The target is the addiction module toxin RelE from Mycobacteriaceae.

Target sequence: MADRDAQPWRIELSKEVDQWLDTLPLKAKAQAVRALDLLSERGTELGMPHSRKLADRLWELRFRCERVNQRITSTVEPKRRIITLTTFGKQRNNKRKEVQRARNVLRRHRGDSR

Starting nanobody, numbered sequentially rather than by an antibody scheme: EVQLVESGGGLVQPGGSLRLSCAASGRTFSDYLMAWFRQAPGQEREFVAGIYRNGGSTLYADSVRGRFTNSRDNSKNTLYLQMNSLRAEDTAVYYCAAAPLIVETGRGYRVLLDYWGQGTLVTVSS

The predicted pose of the binder on its target:
């Protein structure tokens, strides 16, 4: 009864993530869409291995995109909205750089949303 | 694979009503989010309404909110768009779409991994 009234989480794609999706061949795109669909259904209840908190108000969605361990970073907004920020393929030593980049994008997003 | 066929378009006067239908064939209608888009000549296709697979949640473009009602009947594999208080600017070819996901972008709502019908023309003119 209660879940009949629940809405999926609304997902907003940043320009970066939207453009990245357009670069993908069909199989990789299907994997990305499945991950985003899971995020839309579960929202903040999605946990490891699919989602991880990186920093204050910063999360990463984790999935395989063909042979790449892909990440999409995001933040949670009011009214069941999730705003994507950046995307990157995980490499041996790129996580710290990519997390900082995502934090910078989040800061700009929050500044623009005032 | 899903095939979609729209029907119910036609000529109507301003202030009038029409109901569009989208019949789905193939597999798994209940597994898809369903949506309506429209395209006027020379314009980009724009989102009109969406309805999630649970049937309870709907999305509307601001330009149609309050006038259009999107609904689905999973037992008949059919999507409906009830259009009331029609205006000249509603004139367009209306397309049905099926997709696992809809997202918001800077360019509007976008369906991902989607199937489309061939469209039905709605003309609103006095």
């Amino acid at each position: 009864m209660a879940d009949r009234d629940a809405q999926p989480w609304r997902i907003e794609l940043s320009k970066e993530v939207d453009q990245w999706l357009d670069t993908l061949p069909l199989k990789a795109k299907a994997q990305a869409v499945r991950a985003l669909d899971l995020l839309s259904e579960r929202g903040t209840e999605l946990g490891m291995p699919h989602s991880r908190k990186l920093a204050d108000r910063l999360w990463e969605l984790r999935f395989r995109c063909e042979r790449v361990n892909q990440r999409i970073t995001s933040t949670v907004e009011p009214k069941r909205r999730i705003i994507t920020l950046t995307t990157f393929g995980k490499q041996r030593n790129n996580k710290r750089k990519e997390v900082q980049r995502a934090r910078n994008v989040l800061r700009r997003h929050r500044g623009d949303s005032r | 694979e899903v095939q979609l066929v729209e029907s119910g378009g036609g000529l109507v006067q301003p202030g009038g009503s029409l109901r569009l239908s989208c019949a789905a064939s193939g597999r798994t209608f209940s597994d898809y989010l369903m949506a309506w888009f429209r395209q006027a000549p020379g314009q980009e296709r724009e989102f009109v309404a969406g309805i999630y697979r649970n049937g309870g949640s709907t999305l509307y473009a601001d330009s149609v909110r309050g006038r259009f009602t999107n609904s689905r009947d999973n037992s008949k594999n059919t999507l409906y768009l009830q259009m009331n208080s029609l205006r000249a600017e509603d004139t367009a070819v209306y397309y049905c779409a099926a997709a696992p996901l809809i997202v918001e972008t800077g360019r509007g709502y976008r369906v991902l991994l989607d199937y489309w019908g061939q469209g039905t023309l709605v003309t609103v003119s006095s």

Every structure and every effect on binding described here comes from computation, not experiment.

What happens when the nanobody's CDR3 takes L101P and R107Q?

Result: The variant is predicted to bind far worse than the start, which remains the incumbent. L101 originally rests against the target's helical V33, L36 and D37, while R107 forms a salt bridge with target D18. Proline shortens the side chain and constrains the backbone, and glutamine removes the charge. Either could hurt, but the variant has no reliable pose to show how.

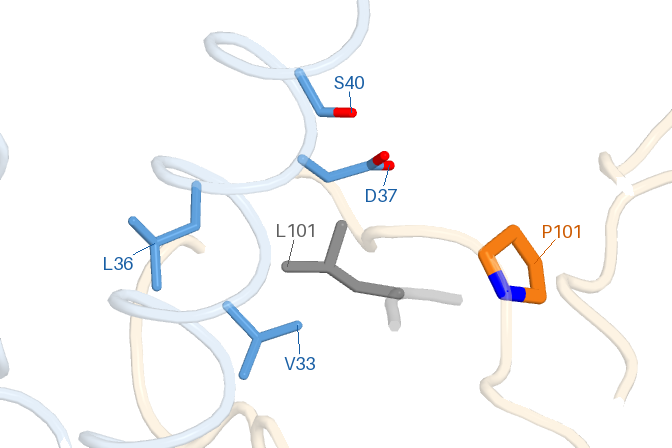
L101P near target V33, L36, D37 and S40, with the variant laid onto the earlier pose; old side chains are gray, new ones orange and target residues blue. Only one of the repeated predictions is pictured each time, with dashes for its possible hydrogen bonds; the text counts only contacts that most of the models share.

How do G56I and S57D fare in CDR2?

Result: This pair is predicted to bind far better, and the new incumbent carries both. Position 56 has no lasting target contact as either residue. S57 only grazes the target's A6, Q7 and P8, whereas D57 settles against Q7 and P8. A closer fit to this loop may explain the gain, though isoleucine could also help by restricting a flexible backbone.

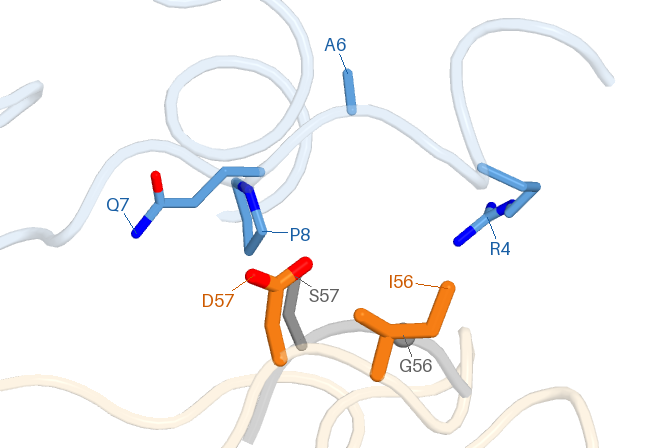
S57D and G56I with target R4, A6, Q7 and P8.

What about D57M in CDR2 with L113S in CDR3?

Result: Predicted binding is much worse, so the incumbent stays. M57 gives up the fit against the target loop and merely brushes Q7. L113 covers the target's helical K29, A30 and V33, but the small, polar serine reaches only V33. Both losses plausibly contribute.

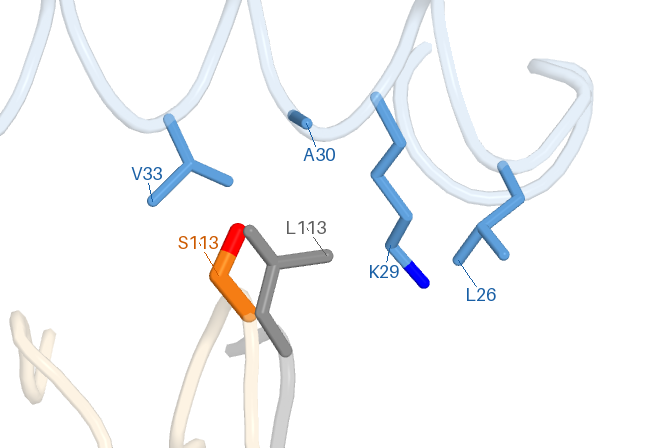
L113S with target L26, K29, A30 and V33.

Suppose CDR3 takes E104N and R110W?

Result: The variant is predicted to bind far worse and is dropped. N104 keeps the backbone hydrogen bonds to the target strand at I11 and L13, and removes a negative charge beside target E12. W110, however, finds no steady partner, whereas arginine forms salt bridges with target D18 and D22 despite the like charge of nearby K29. Binder T105 also leaves D18. Losing the charge pairing seems the likelier cost.

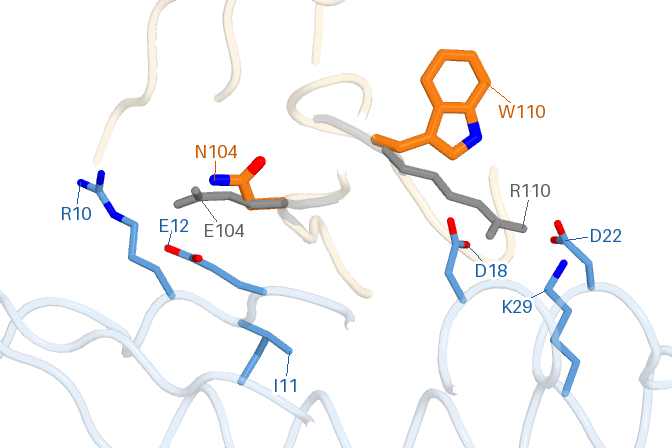
E104N and R110W with target R10, I11, E12, D18, D22 and K29.

Where do N54Y in CDR2 and P100M in CDR3 lead?

Result: They lead to much worse predicted binding, and neither is kept. N54 skims target R4, D5 and A6, while Y54 makes no stable contact. M100 extends proline's contact with target V33 to R34 and D37, but binder D57 loses P8 and L113 loses K29. Extra reach in one place may come at the expense of fit elsewhere.

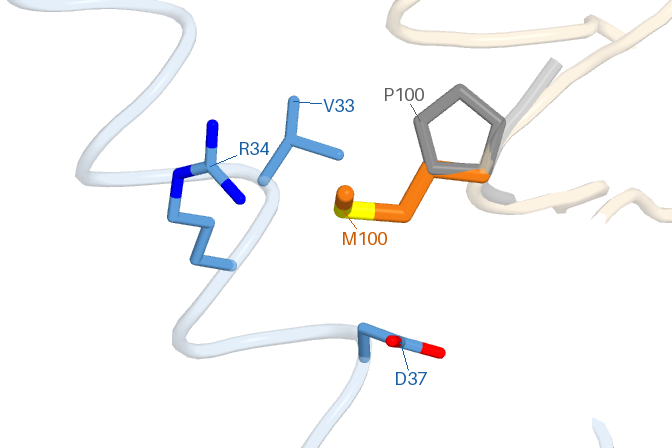
P100M with target V33, R34 and D37.

What if tyrosine enters both CDR2 and CDR3, through R53Y and E104Y?

Result: This variant is predicted to bind far worse, leaving the incumbent in place. R53 forms a salt bridge with target D37, though it also lies near the positive R4, and E104 sits along the target strand. Tyrosine cannot supply that salt bridge and might crowd the strand, but the modelled pose is too uncertain to tell.

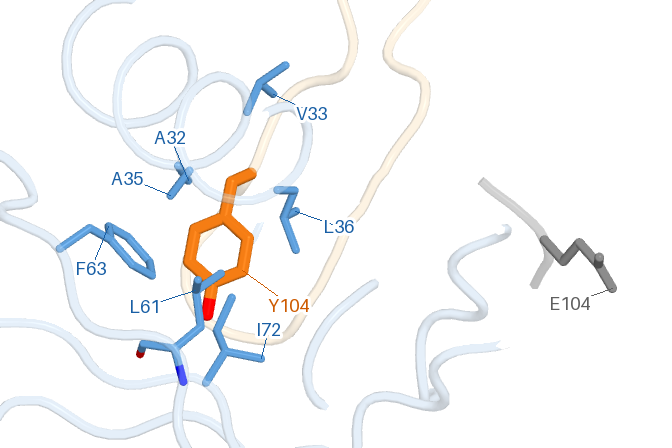
E104Y, with the variant laid onto the earlier pose, and target A32, V33, A35, L36, L61, F63 and I72.

How does the design respond to Y52F in CDR2 and E104A in CDR3?

Result: It is predicted to bind much worse, and both are discarded. The pose shifts: position 52 leaves target P8, and position 104 loses its hydrogen bonds to the strand. Binder R53, D57 and T105 also lose their hold on D37, P8 and D18, respectively. Alanine can make the same backbone bonds as glutamate, so their loss suggests a wider rearrangement, which either substitution might trigger.

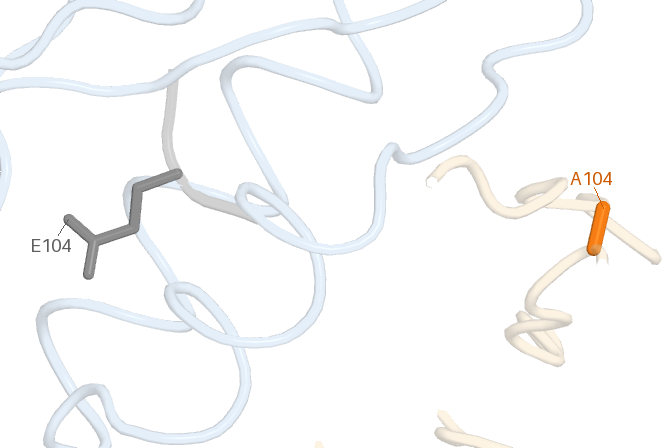
E104A, with the old binder laid onto the new pose and no target residue close enough to draw.

What comes of L59F in CDR2 together with R110Y in CDR3?

Result: Far worse binding is predicted, and the incumbent holds. L59 lies against target R10, where phenylalanine would need more room. Tyrosine at 110, like tryptophan, lacks a positive charge for target D18 and D22. That recurring loss is suggestive, although no trustworthy pose emerges.

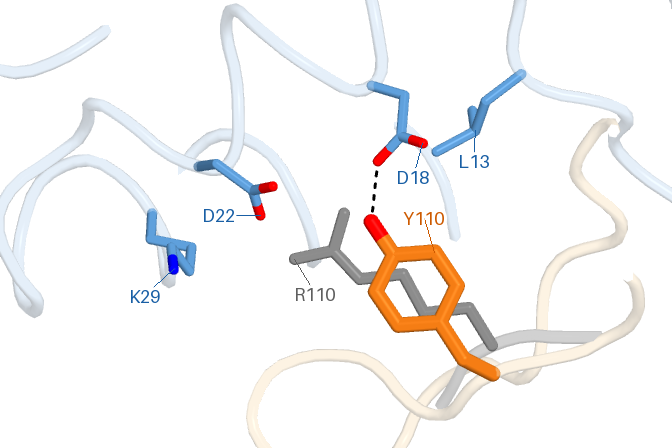
R110Y with target L13, D18, D22 and K29.

And threonine at two CDR3 sites, L101T and Y109T?

Result: The pair is predicted to bind far worse and is set aside. T101 still touches target D37 but loses V33 and L36, probably because it is too short and polar for that hydrophobic patch. Y109 has only a glancing contact with target R10, which T109 lacks. Binder L113 also slips off K29.

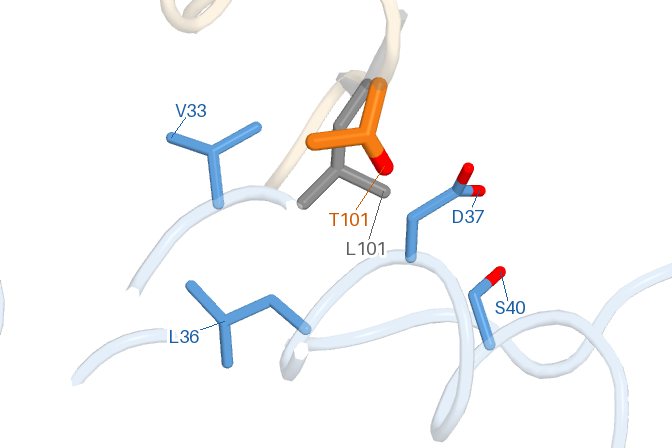
L101T with target V33, L36, D37 and S40.

What do P100S and R107L do in CDR3?

Result: The variant is predicted to bind better and becomes the incumbent, with both substitutions. S100 only brushes target V33 and D37, where proline sits firmly on V33. R107 has already lost its starting salt bridge in the preceding incumbent, and L107 has no steady contact either. Binder L101 loses V33, and T105 loosens from D18. The contacts do not explain this gain.

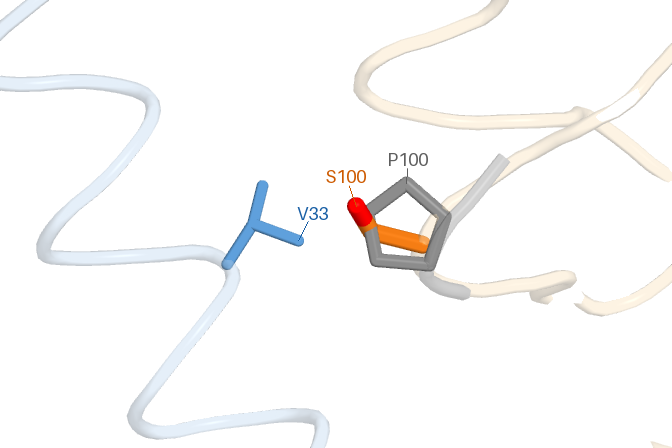
P100S with target V33.

How about L101H and T105Y, also in CDR3?

Result: Predicted binding is far worse, so neither carries forward. L101 now rests on target L36 and D37, and T105 lightly touches L13 and D18. Histidine brings a polar ring to a partly hydrophobic site, and tyrosine adds considerable bulk. Either might fit poorly, but no dependable pose is available.

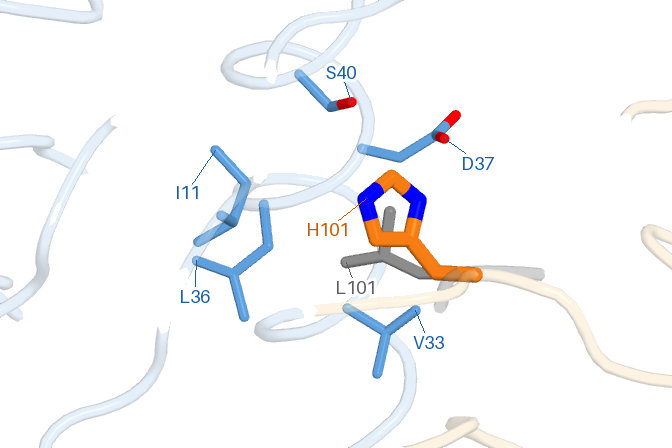
L101H with target I11, V33, L36, D37 and S40.

What is the effect of L101F with R110K in CDR3?

Result: This variant is predicted to bind much worse, and the incumbent is retained. F101 adds target I11, V33 and S40 to leucine's contacts, and K110 preserves the salt bridges with D18 and D22. Yet binder R53 loses its salt bridge with D37. The larger ring may disturb that pairing, or lysine may be an imperfect stand-in for arginine. Touching more of the target does not guarantee a better design.

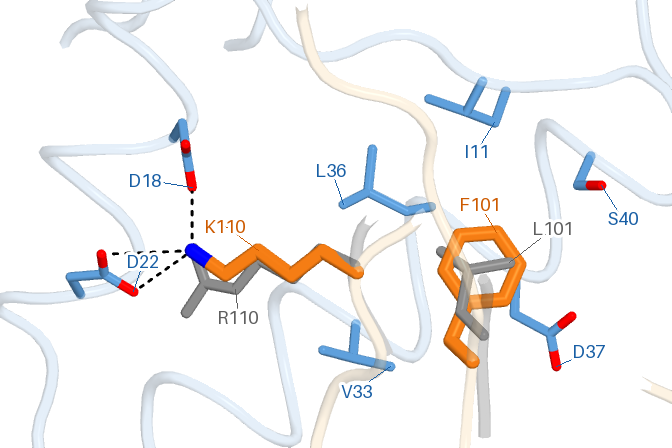
L101F and R110K with target I11, D18, D22, V33, L36, D37 and S40.

What follows from Y52T in CDR2 and L101V in CDR3?

Result: The design is predicted to bind far worse, and both are rejected. Each substitution shortens a contacting side chain: Y52 lies on target P8, and L101 on L36 and D37. Lost reach is a reasonable guess, unconfirmed because the variant cannot be placed with confidence.

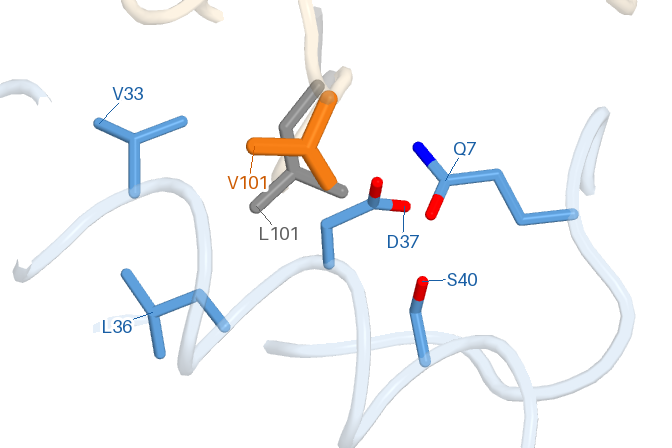
L101V with target Q7, V33, L36, D37 and S40.

Suppose CDR3 receives S100Q and E104K?

Result: Better binding is predicted, and both join the incumbent. Q100 packs against target V33 and D37, which serine barely reaches. K104 keeps the backbone hydrogen bonds with I11 and L13 and still lies against E12, now without a like charge. Binder T105 returns to D18. Fuller packing and relief of repulsion could both help, though no salt bridge to E12 appears.

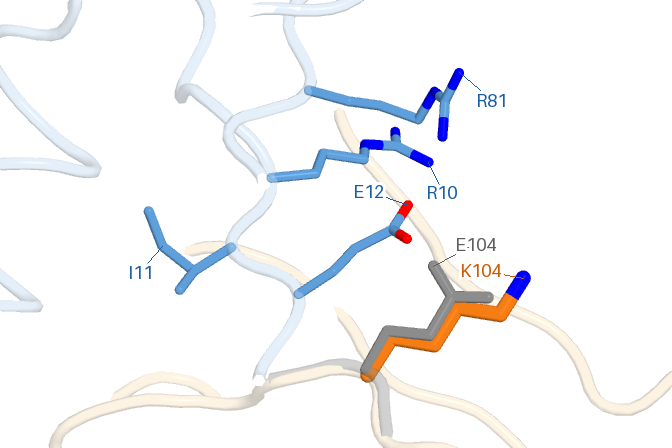
E104K with target R10, I11, E12 and R81.

What happens with Y52W in CDR2 and Q100R in CDR3?

Result: The variant is predicted to bind far worse and is not adopted. W52 still rests on target P8, and binder T105 gains contact with L13. R100, however, gives up V33 and D37 and puts a positive charge near target R34. Repulsion is a plausible cause, although a cost from tryptophan's bulk cannot be excluded.

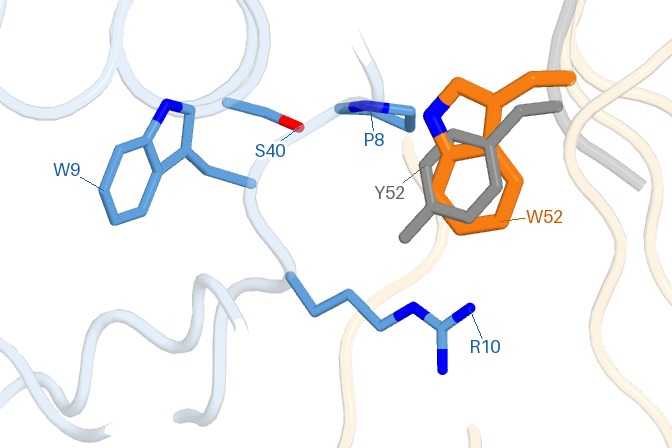
Y52W with target P8, W9, R10 and S40.

How do V103L and L113A perform in CDR3?

Result: Together they are predicted to bind much worse, so the incumbent stands. L103 meets target I11 and L13 just as valine does, but A113 loses A30 and V33, and binder L59 comes away from R10. As with serine earlier, a small residue at 113 probably leaves the helix poorly covered.

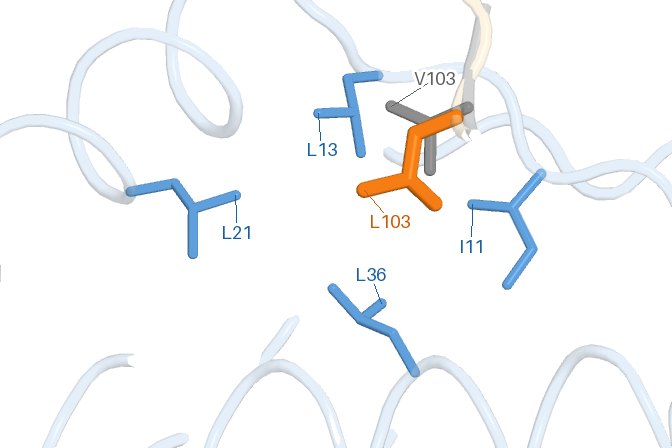
V103L with target I11, L13, L21 and L36.

What about L59I in CDR2 with K104R in CDR3?

Result: The variant is predicted to bind about as well as the incumbent, which is kept. I59 has a lighter contact with target R10 than leucine does. R104 preserves the hydrogen bonds to I11 and L13 and the packing on E12, suggesting that either long, positive side chain suits this site.

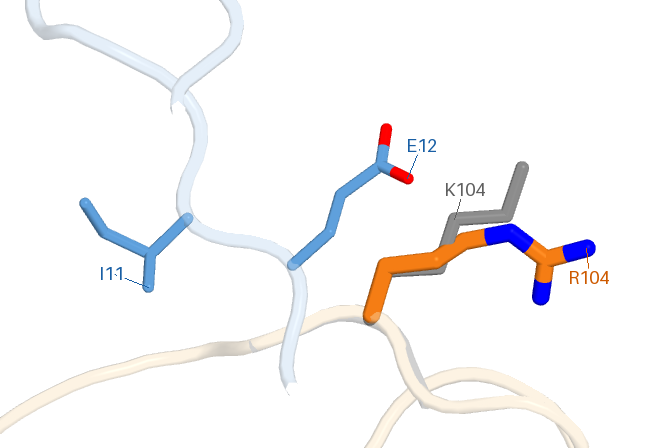
K104R with target I11 and E12.

The best design overall carries G56I, S57D, P100Q, E104K and R107L. It has a confidently modelled interface and is predicted to bind far better than the start.

Final nanobody: EVQLVESGGGLVQPGGSLRLSCAASGRTFSDYLMAWFRQAPGQEREFVAGIYRNGIDTLYADSVRGRFTNSRDNSKNTLYLQMNSLRAEDTAVYYCAAAQLIVKTGLGYRVLLDYWGQGTLVTVSS

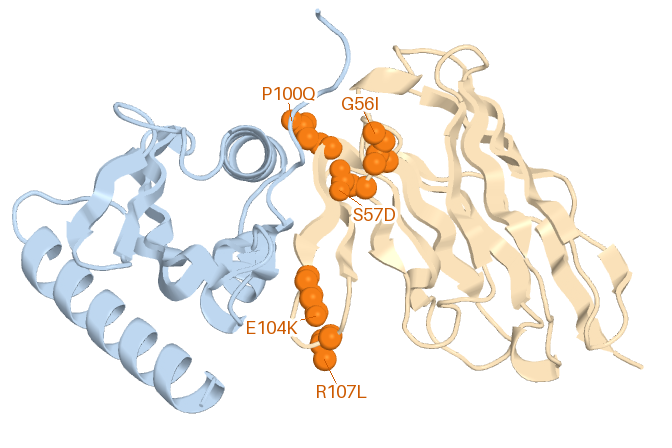
The final complex, with the target pale blue, the binder pale orange and side chains that differ from the start as orange spheres.

What does this target want from a binder? Every variant changes two residues, so preferences at single positions remain inferences.

Along the target's strand, the predictions favor backbone hydrogen bonds from binder position 104 to I11 and L13, with lysine or arginine beside E12 and a hydrophobic V103 next door. Against the helix spanning A30 to D37, they favor leucines at binder positions 101, 112 and 113, and a neutral glutamine at 100. They favor arginines facing the acidic residues: binder R53 for D37, and R110 for D18 and D22, with T105 also resting on D18. In CDR2, they favor Y52 and D57 against target P8 and L59 against R10, with which D57 also forms a salt bridge in the final model.

The predictions argue against shrinking L113, removing the charge at 53 or 110, and placing a positive residue at 100 near target R34. Replacing Y52 or L101 also looks risky, since every variant that does so is predicted to bind far worse, whether the new side chain is smaller or larger.